The target is an ester cyclase from Actinomycetota.

Target sequence: MPTNAEIITRFEHAFRAGDATVIDELCDPGLVDHTAPPGSPSTLAGFKDKATTFAHAFPDLVEDLQDIVADGDMVTTRWLITGTLRHTLMGIRAAGQTIRVDGMNFYRLRDGRITDTWTQFDAPALTSQLTIPQQPE

Starting binder sequence: SDVDFDFDAYITEEFSESMLNRFFQFMRNFKIVYGKEAALKVLEKFYEALYKLKKKSKDPKKFAKYMKKAAKFIKEVKNQ

Structure prediction before any mutation:
């Protein structure tokens, strides 16, 4: 039987790849995404949409899992993602922008399935990297 | 010069309320990085793109709703 840490390691790879089939396998159908933006669905469906949208925008997205800690039904990760913007994201035209973004996740699991997620990442850094301004006129 | 937004490609008939709310969250971060005036200029262009699609949309009531939400969000940005 896989440990909770092994489940989360496999899950994060699937999430970065936008692999909705593996996400469905590893997640409880009633999953709650506690850090979904205000007004956005906090459901598994919304969570998968985030994964597939991001993976589409960054087809070469790679996660370097830097730390993983498991205790009881909780797992936390510290990660670094890198990629190149190839498709429009948040209205930003893809022009080969590269990203390098740090983040951390918390997960709760029950019976080997993910029931809850929390994500925090350096959103201003991501925004800056996607929107590198030209010099003022 | 300016950040290269392509709202014509981004805002389509399939544009959803979930996408709208994610865009607002992106703009909160954009305001942090570039300031209020820059964020308002982008939001004005976004609002105009919603109106443009509303005029030719099969579901103009949907985009009218999104324009109302965008106007409320713009007011909140102005007041911060």
């Amino acid at each position: 039987m896989p440990t909770n840490a092994e489940i989360i390691t496999r899950f994060e790879h699937a999430f970065r790849a936008g692999d909705a089939t593996v996400i469905d396998e590893l997640c409880d159908p009633g999953l709650v995404d506690h850090t979904a933006p205000p007004g956005s669905p906090s459901t598994l469906a919304g969570f998968k949409d985030k994964a597939t949208t991001f993976a589409h925008a960054f087809p070469d997205l790679v996660e370097d899992l830097q730390d993983i800690v498991a205790d009881g039904d909780m797992v936390t990760t510290r990660w670094l993602i890198t990629g190149t913007l190839r498709h429009t994201l948040m209205g930003i035209r893809a022009a080969g922008q590269t990203i390098r973004v740090d983040g951390m996740n918390f997960y709760r699991l029950r019976d080997g399935r993910i029931t809850d997620t929390w994500t925090q990442f350096d959103a201003p850094a991501l925004t800056s990297q996607l929107t590198i301004p030209q010099q003022p006129e | 010069s300016d950040v290269d937004f392509d709202f014509d490609a981004y805002i389509t008939e399939e544009f959803s309320e979930s996408m709208l709310n994610r865009f607002f969250q992106f703009m909160r971060n954009f305001k942090i990085v570039y300031g209020k005036e820059a964020a308002l200029k982008v939001l004005e262009k976004f609002y105009e793109a919603l109106y443009k699609l509303k005029k030719k949309s099969k579901d103009p009531k949907k985009f009218a709703k999104y324009m109302k939400k965008a106007a409320k969000f713009i007011k909140e940005v102005k007041n911060q």

All structures and binding effects described here come from computation, not from experiment.

## Trial 1: position 23

F23->Y, in the binder's first helix, is predicted to be tolerated, with no real change in affinity. Both rings rest against target M90, so the added hydroxyl seems to have room but little to contribute. The starting design remains the incumbent, the best design so far.

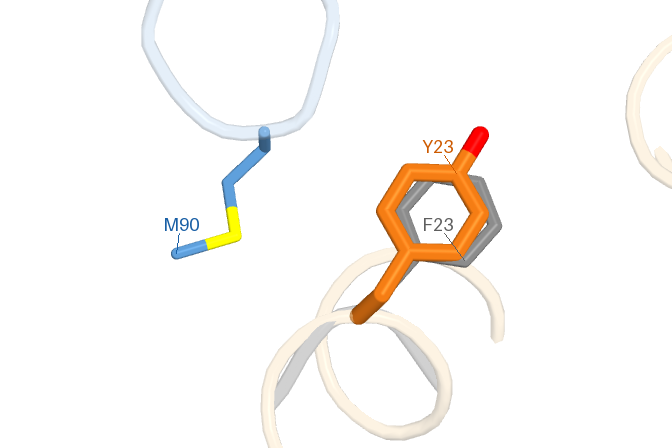
F23->Y beside target M90, with the old side chain gray, the new one orange and the target blue. Only one of the repeated predictions is pictured each time, with dashes for its possible hydrogen bonds; the text follows the consensus of the predictions, so the two can differ.

## Trial 2: position 5

F5->Y, in the binder's N-terminal loop, is expected to hurt. Phenylalanine lies against target G91 and I92, whereas tyrosine keeps only I92, which binder V3 now also touches. The hydroxyl may shift the ring away from the glycine. F5 stays.

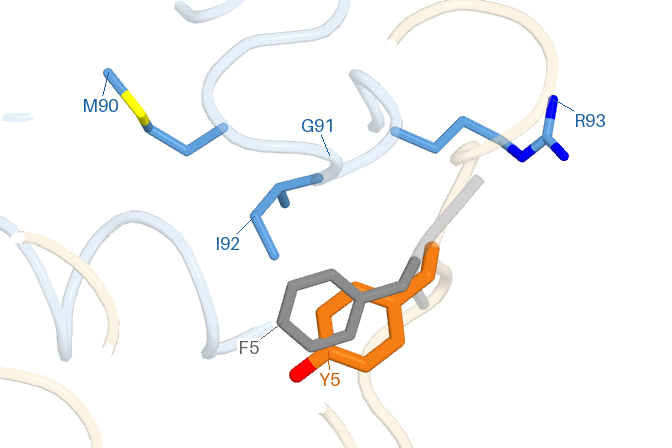
F5->Y with target M90, G91, I92 and R93.

## Trial 3: position 7

With F7->Y, predicted affinity decreases sharply. The original loop residue lies against target G91, but the variant cannot be placed reliably on the target. Glycine lets a ring come close to the backbone, and so snug a fit may leave no room for a hydroxyl.

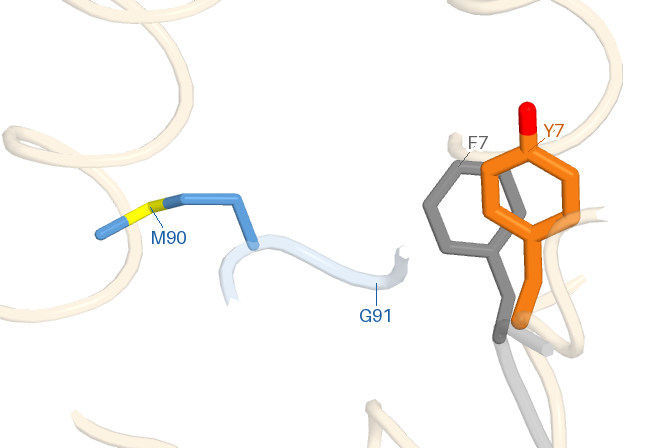
F7->Y overlaid on the incumbent's pose, near target M90 and G91.

## Trial 4: position 23

The F23->I variant is expected to be a much weaker binder. Isoleucine still touches target M90, and binder Y10 and F26 even gain contacts, so the contacts do not explain the loss. Perhaps a smaller, β-branched side chain supports the helix and its surroundings less well than an aromatic ring.

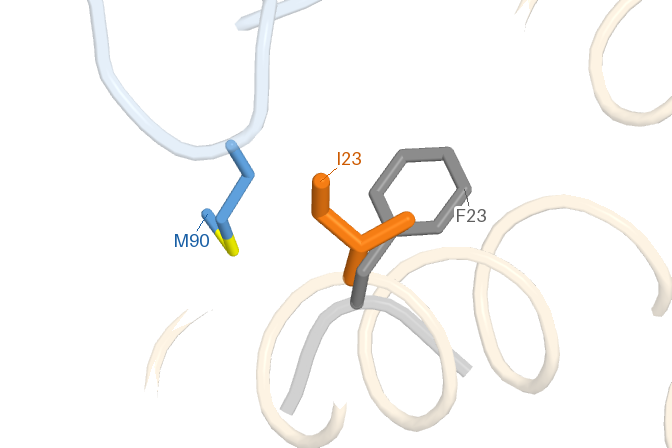
F23->I beside target M90.

## Trial 5: positions 4, 6 and 10

D4->A/D6->Y/Y10->F is predicted to be severely damaging, leaving no dependable model of the complex. In the incumbent's loop, D4 and D6 form salt bridges with target R93, and their backbones hydrogen-bond to target R93 and G91, respectively. Binder Y10 covers target T88, M90 and G91. Losing the negative charges is a plausible cause, but this trial cannot separate the substitutions.

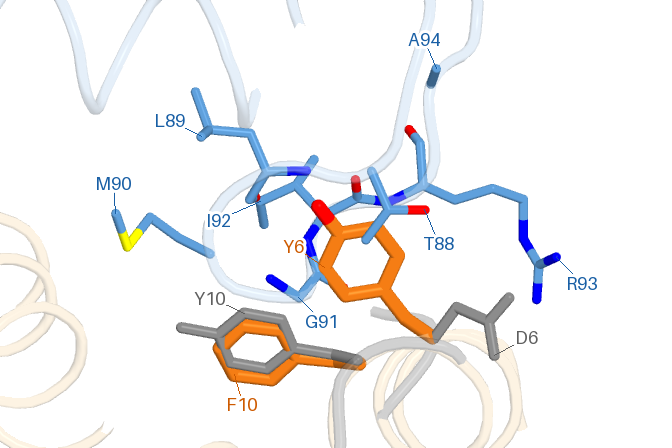
D6->Y and Y10->F overlaid on the incumbent's pose, along target T88 to A94.

## Trial 6: positions 5, 22 and 23

Predicted affinity decreases with F5->W/R22->V/F23->Y. Binder W5 keeps target G91 and I92, and Y23 keeps target M90. In the first helix, V22 also touches M90 but cannot make arginine's salt bridge to target D49. Since F23->Y is neutral alone, suspicion falls on the bulkier tryptophan, the shorter valine, or both.

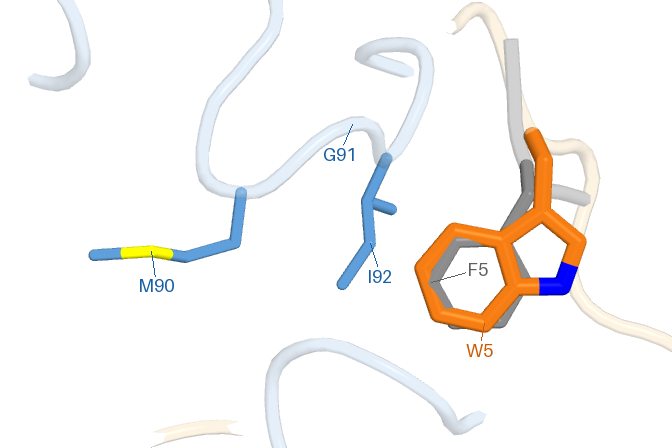
F5->W with target M90, G91 and I92.

## Trial 7: position 1

S1->T is expected to make little difference. The binder's terminal serine only grazes target P133, and threonine makes no lasting contact, so this position appears to lie outside the interface. The incumbent is unchanged.

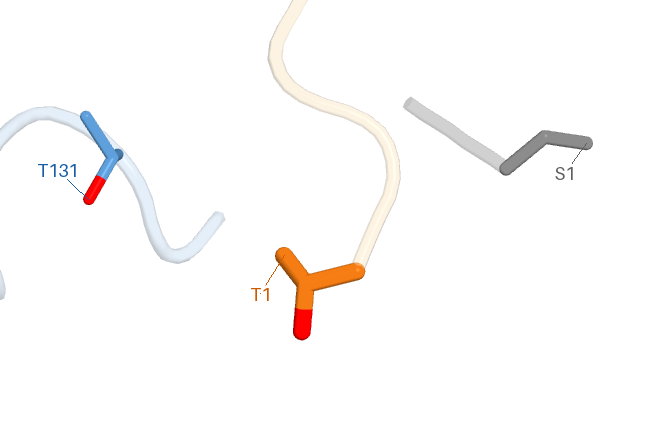
S1->T near target T131, with the old binder overlaid on the new pose.

## Trial 8: position 34

Y34->E is expected to hurt badly. At the end of the binder's first helix, tyrosine both hydrogen-bonds to target T131 and presses against it; with glutamate, the binding mode becomes uncertain. A flexible, charged side chain is probably a poor replacement for a ring covering this largely uncharged surface.

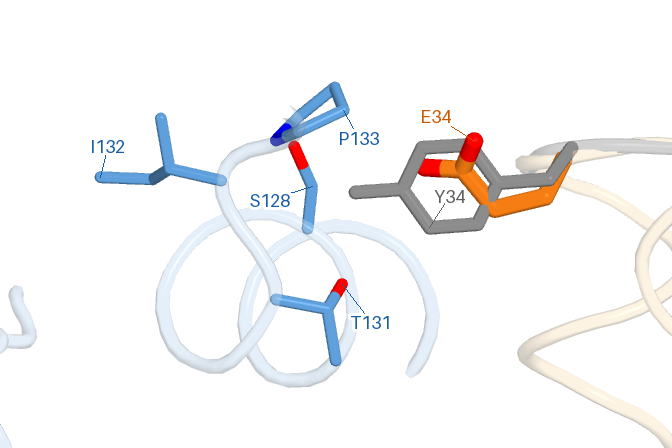
Y34->E overlaid on the incumbent's pose, near target S128, T131, I132 and P133.

## Trial 9: position 6

D6->Y alone brings a large decrease in predicted affinity. Aspartate pairs with target R93 while its backbone bonds to target G91, and the tyrosine variant finds no convincing pose. Lost charge, added bulk or both may dislodge the loop. This substitution could by itself account for trial 5.

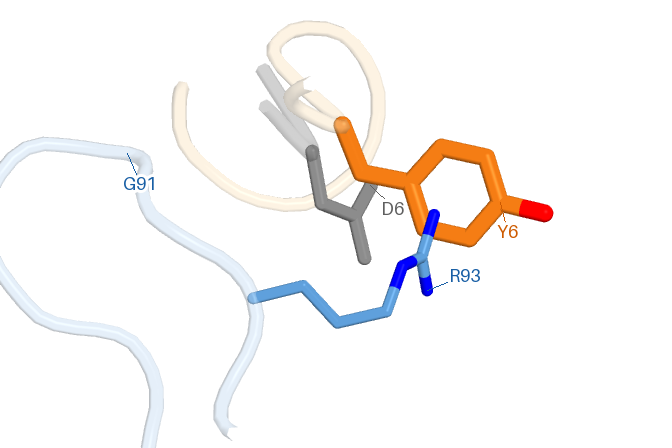
D6->Y overlaid on the incumbent's pose, beside target G91 and R93.

## Trial 10: positions 4, 6 and 10

The D4->Q/D6->Y/Y10->M variant is expected to be a far weaker binder, and its placement is unreliable. It removes the acids facing target R93 and the ring over target T88, M90 and G91. Because D6->Y is already so costly in the predictions, we learn little about the other substitutions.

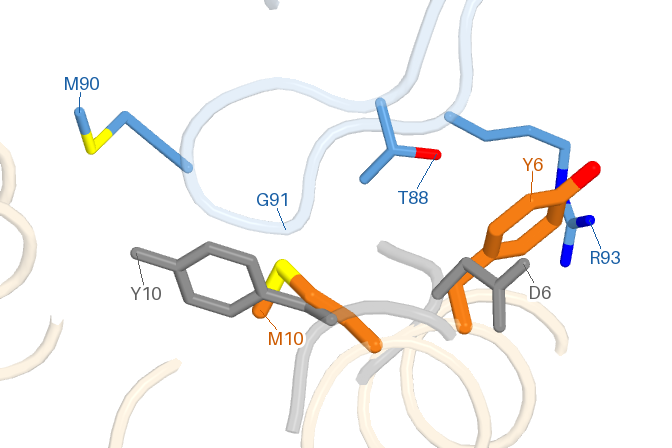
D6->Y and Y10->M overlaid on the incumbent's pose, with target T88, M90, G91 and R93.

## Trial 11: positions 22, 23 and 26

R22->K/F23->Y/F26->Y is predicted to be very damaging, with no trustworthy bound structure. All these helix positions originally touch target M90, and binder F26 also reaches target I92 and T127. A hydroxyl could be costly in that mostly nonpolar setting, and lysine may not reproduce arginine's pairing with target D49. Neither explanation is tested separately.

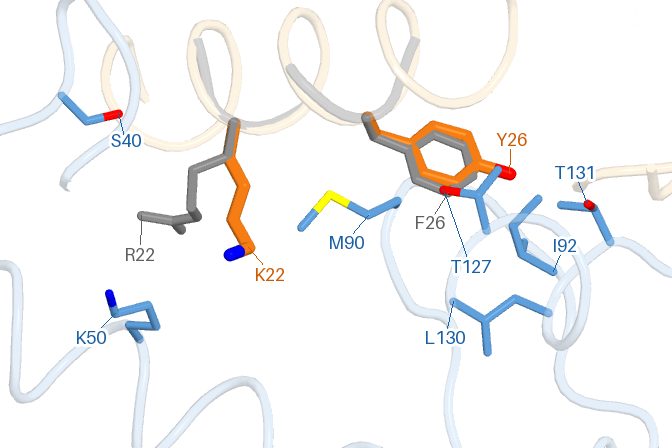
R22->K and F26->Y overlaid on the incumbent's pose, with target residues including K50, M90, I92 and T127.

## Trial 12: position 34

Y34->H is expected to help. Histidine preserves the hydrogen bond and packing with target T131 and adds contact with target I132. Unlike glutamate, it keeps a flat ring, and its smaller size may allow a closer fit than tyrosine. This variant becomes the incumbent.

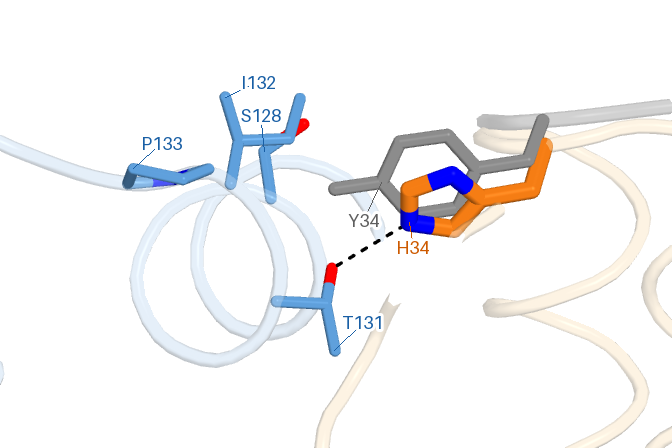
Y34->H with target S128, T131, I132 and P133.

## Trial 13: position 4

Predicted affinity is essentially unchanged by D4->E. Glutamate keeps the backbone hydrogen bond, packing and salt bridge with target R93, although binder D6 loses its own salt bridge to that arginine. Either acid seems to serve here, and D4 is retained.

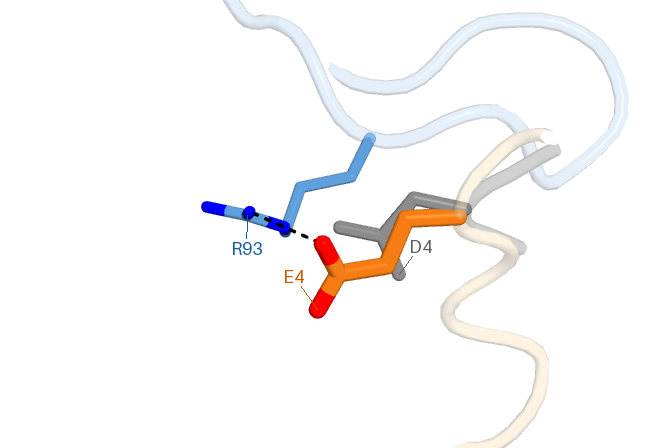
D4->E beside target R93.

## Trial 14: position 10

Y10->F is predicted to be tolerated, without a gain. Both rings sit against target M90 and G91, which suggests that the hydroxyl is dispensable. The incumbent keeps Y10.

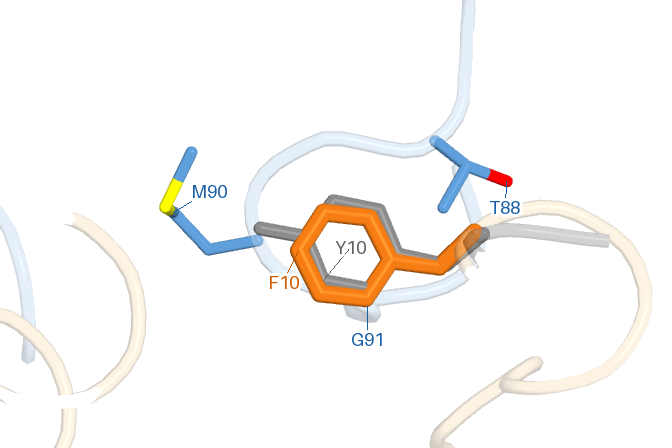
Y10->F with target T88, M90 and G91.

## Trial 15: positions 1, 10 and 23

S1->Q/Y10->F/F23->L is expected to hurt considerably. Binder position 1 stays clear of the target and F10 keeps target M90 and G91, but L23 scarcely reaches M90. Leucine is the likeliest cause, since Y10->F is neutral alone and isoleucine also fares poorly at position 23. That position appears to need an aromatic ring.

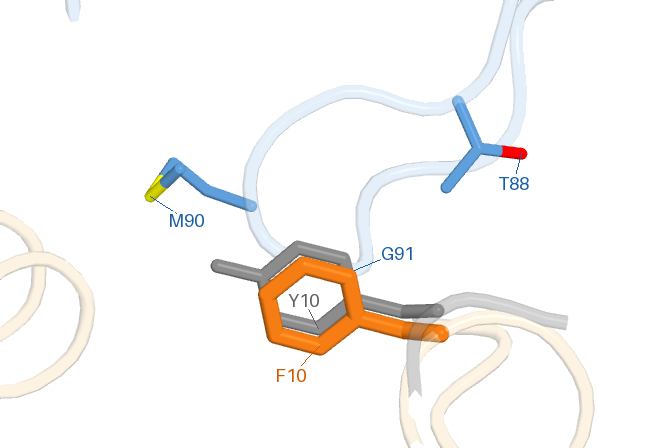
Y10->F with target T88, M90 and G91.

## Trial 16: position 25

Q25->N is expected neither to help nor to hurt. The shorter amide, in the first helix, still meets target P37, while binder S18 loses touch with target P41. These contacts seem forgiving, and the incumbent stands.

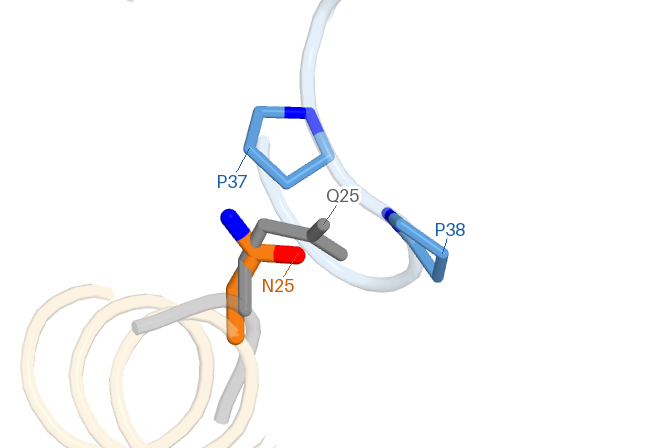
Q25->N beside target P37 and P38.

## Trial 17: positions 10, 22 and 42

Y10->F/R22->M/V42->A is predicted to be advantageous. Binder F10 keeps its contacts, and position 42, in the second helix, has no steady contact before or after. Methionine gives up arginine's salt bridge to target D49 but lies along target D49, K50 and M90. Meanwhile binder S18 trades contact with target P41 for a hydrogen bond to D49, and binder R28 reaches target P38.

A flexible, uncharged chain may suit the aliphatic parts of K50 and M90 while avoiding repulsion from the lysine. R22->M is thus a plausible source of the gain, though it is not isolated and V42->A could act through the fold. All three substitutions pass into the new incumbent.

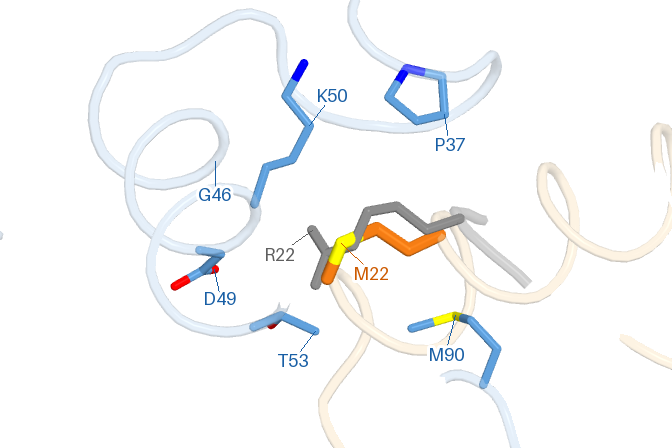
R22->M with target residues including D49, K50, T53 and M90.

## Trial 18: positions 6, 25 and 29

With D6->E/Q25->E/N29->Q, predicted affinity stays about level. Binder E6 retains the bonds to target G91 and R93 and adds a hydrogen bond to target T88, and E25 still touches target P37. Binder Q29 keeps target A123 and T127 but loses P124, while binder D4 and F30 lose packing on target R93 and T127, respectively. Gains and losses may cancel, and nothing is carried forward.

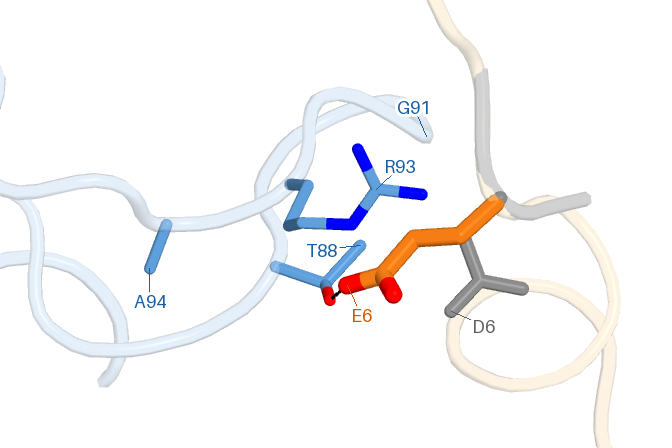
D6->E with target T88, G91, R93 and A94.

## Trial 19: positions 10, 22 and 42

The F10->Y/M22->F/A42->V variant is expected to be a weaker binder. It restores the starting residues at positions 10 and 42 without changing their contacts. Binder F22 touches target P37, K50 and M90 but leaves D49, and binder S18 loses its hydrogen bond to D49. A rigid ring may fit less well than methionine, although the return of V42 could also contribute.

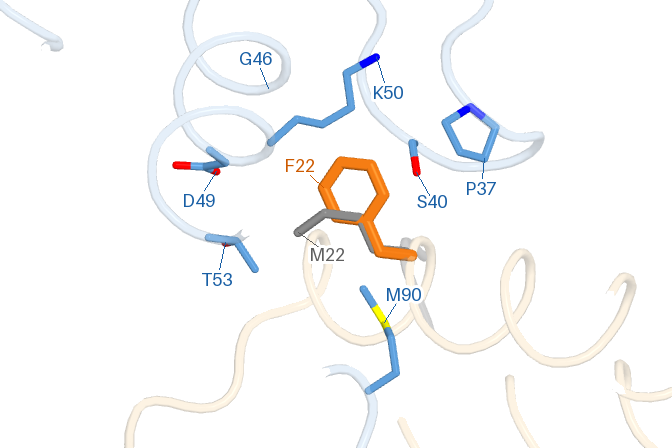
M22->F with target residues including P37, D49, K50 and M90.

## The resulting design

The best design overall is the incumbent from trial 17. It carries Y10->F/R22->M/Y34->H/V42->A, has a confidently modelled interface, and is expected to be a much stronger binder than the starting design.

Final binder sequence: SDVDFDFDAFITEEFSESMLNMFFQFMRNFKIVHGKEAALKALEKFYEALYKLKKKSKDPKKFAKYMKKAAKFIKEVKNQ

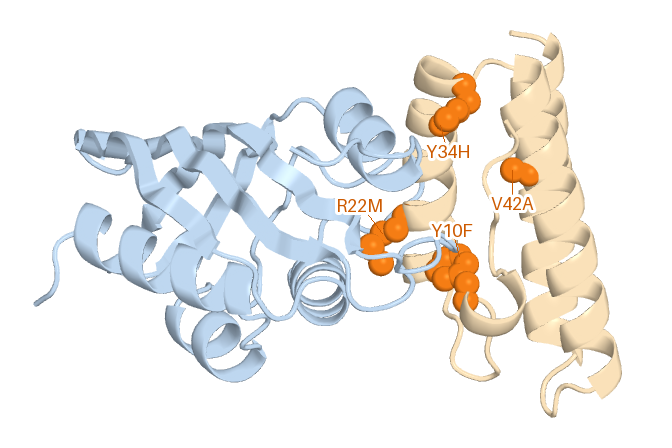
The final complex, with the target pale blue, the binder pale orange and the substituted side chains as orange spheres.

## What the target wants

The predictions favor aromatic rings around the target's M90, G91 and I92 loop, supplied by binder positions 5, 7, 10, 23 and 26. Phenylalanine suits them all. Tyrosine is acceptable at 10 and 23, but is disfavored at 5, strongly so at 7, and suspect at 26. Beside this patch, target R93 is best met by acids at binder positions 4 and 6, where either aspartate or glutamate appears to work.

Along the first helix, the best model places flexible, nonpolar methionine at 22, against target D49, K50 and M90, although the evidence comes only from combined substitutions. Binder N29, F30, I32 and V33 cover the target helix from A123 to T131, and position 34 favors a small hydrogen-bonding ring, histidine, against target T131 and I132. Binder positions 1 and 25 accept conservative changes. The predictions argue most strongly against tyrosine at 6 or 7, branched aliphatic side chains at 23, and glutamate at 34.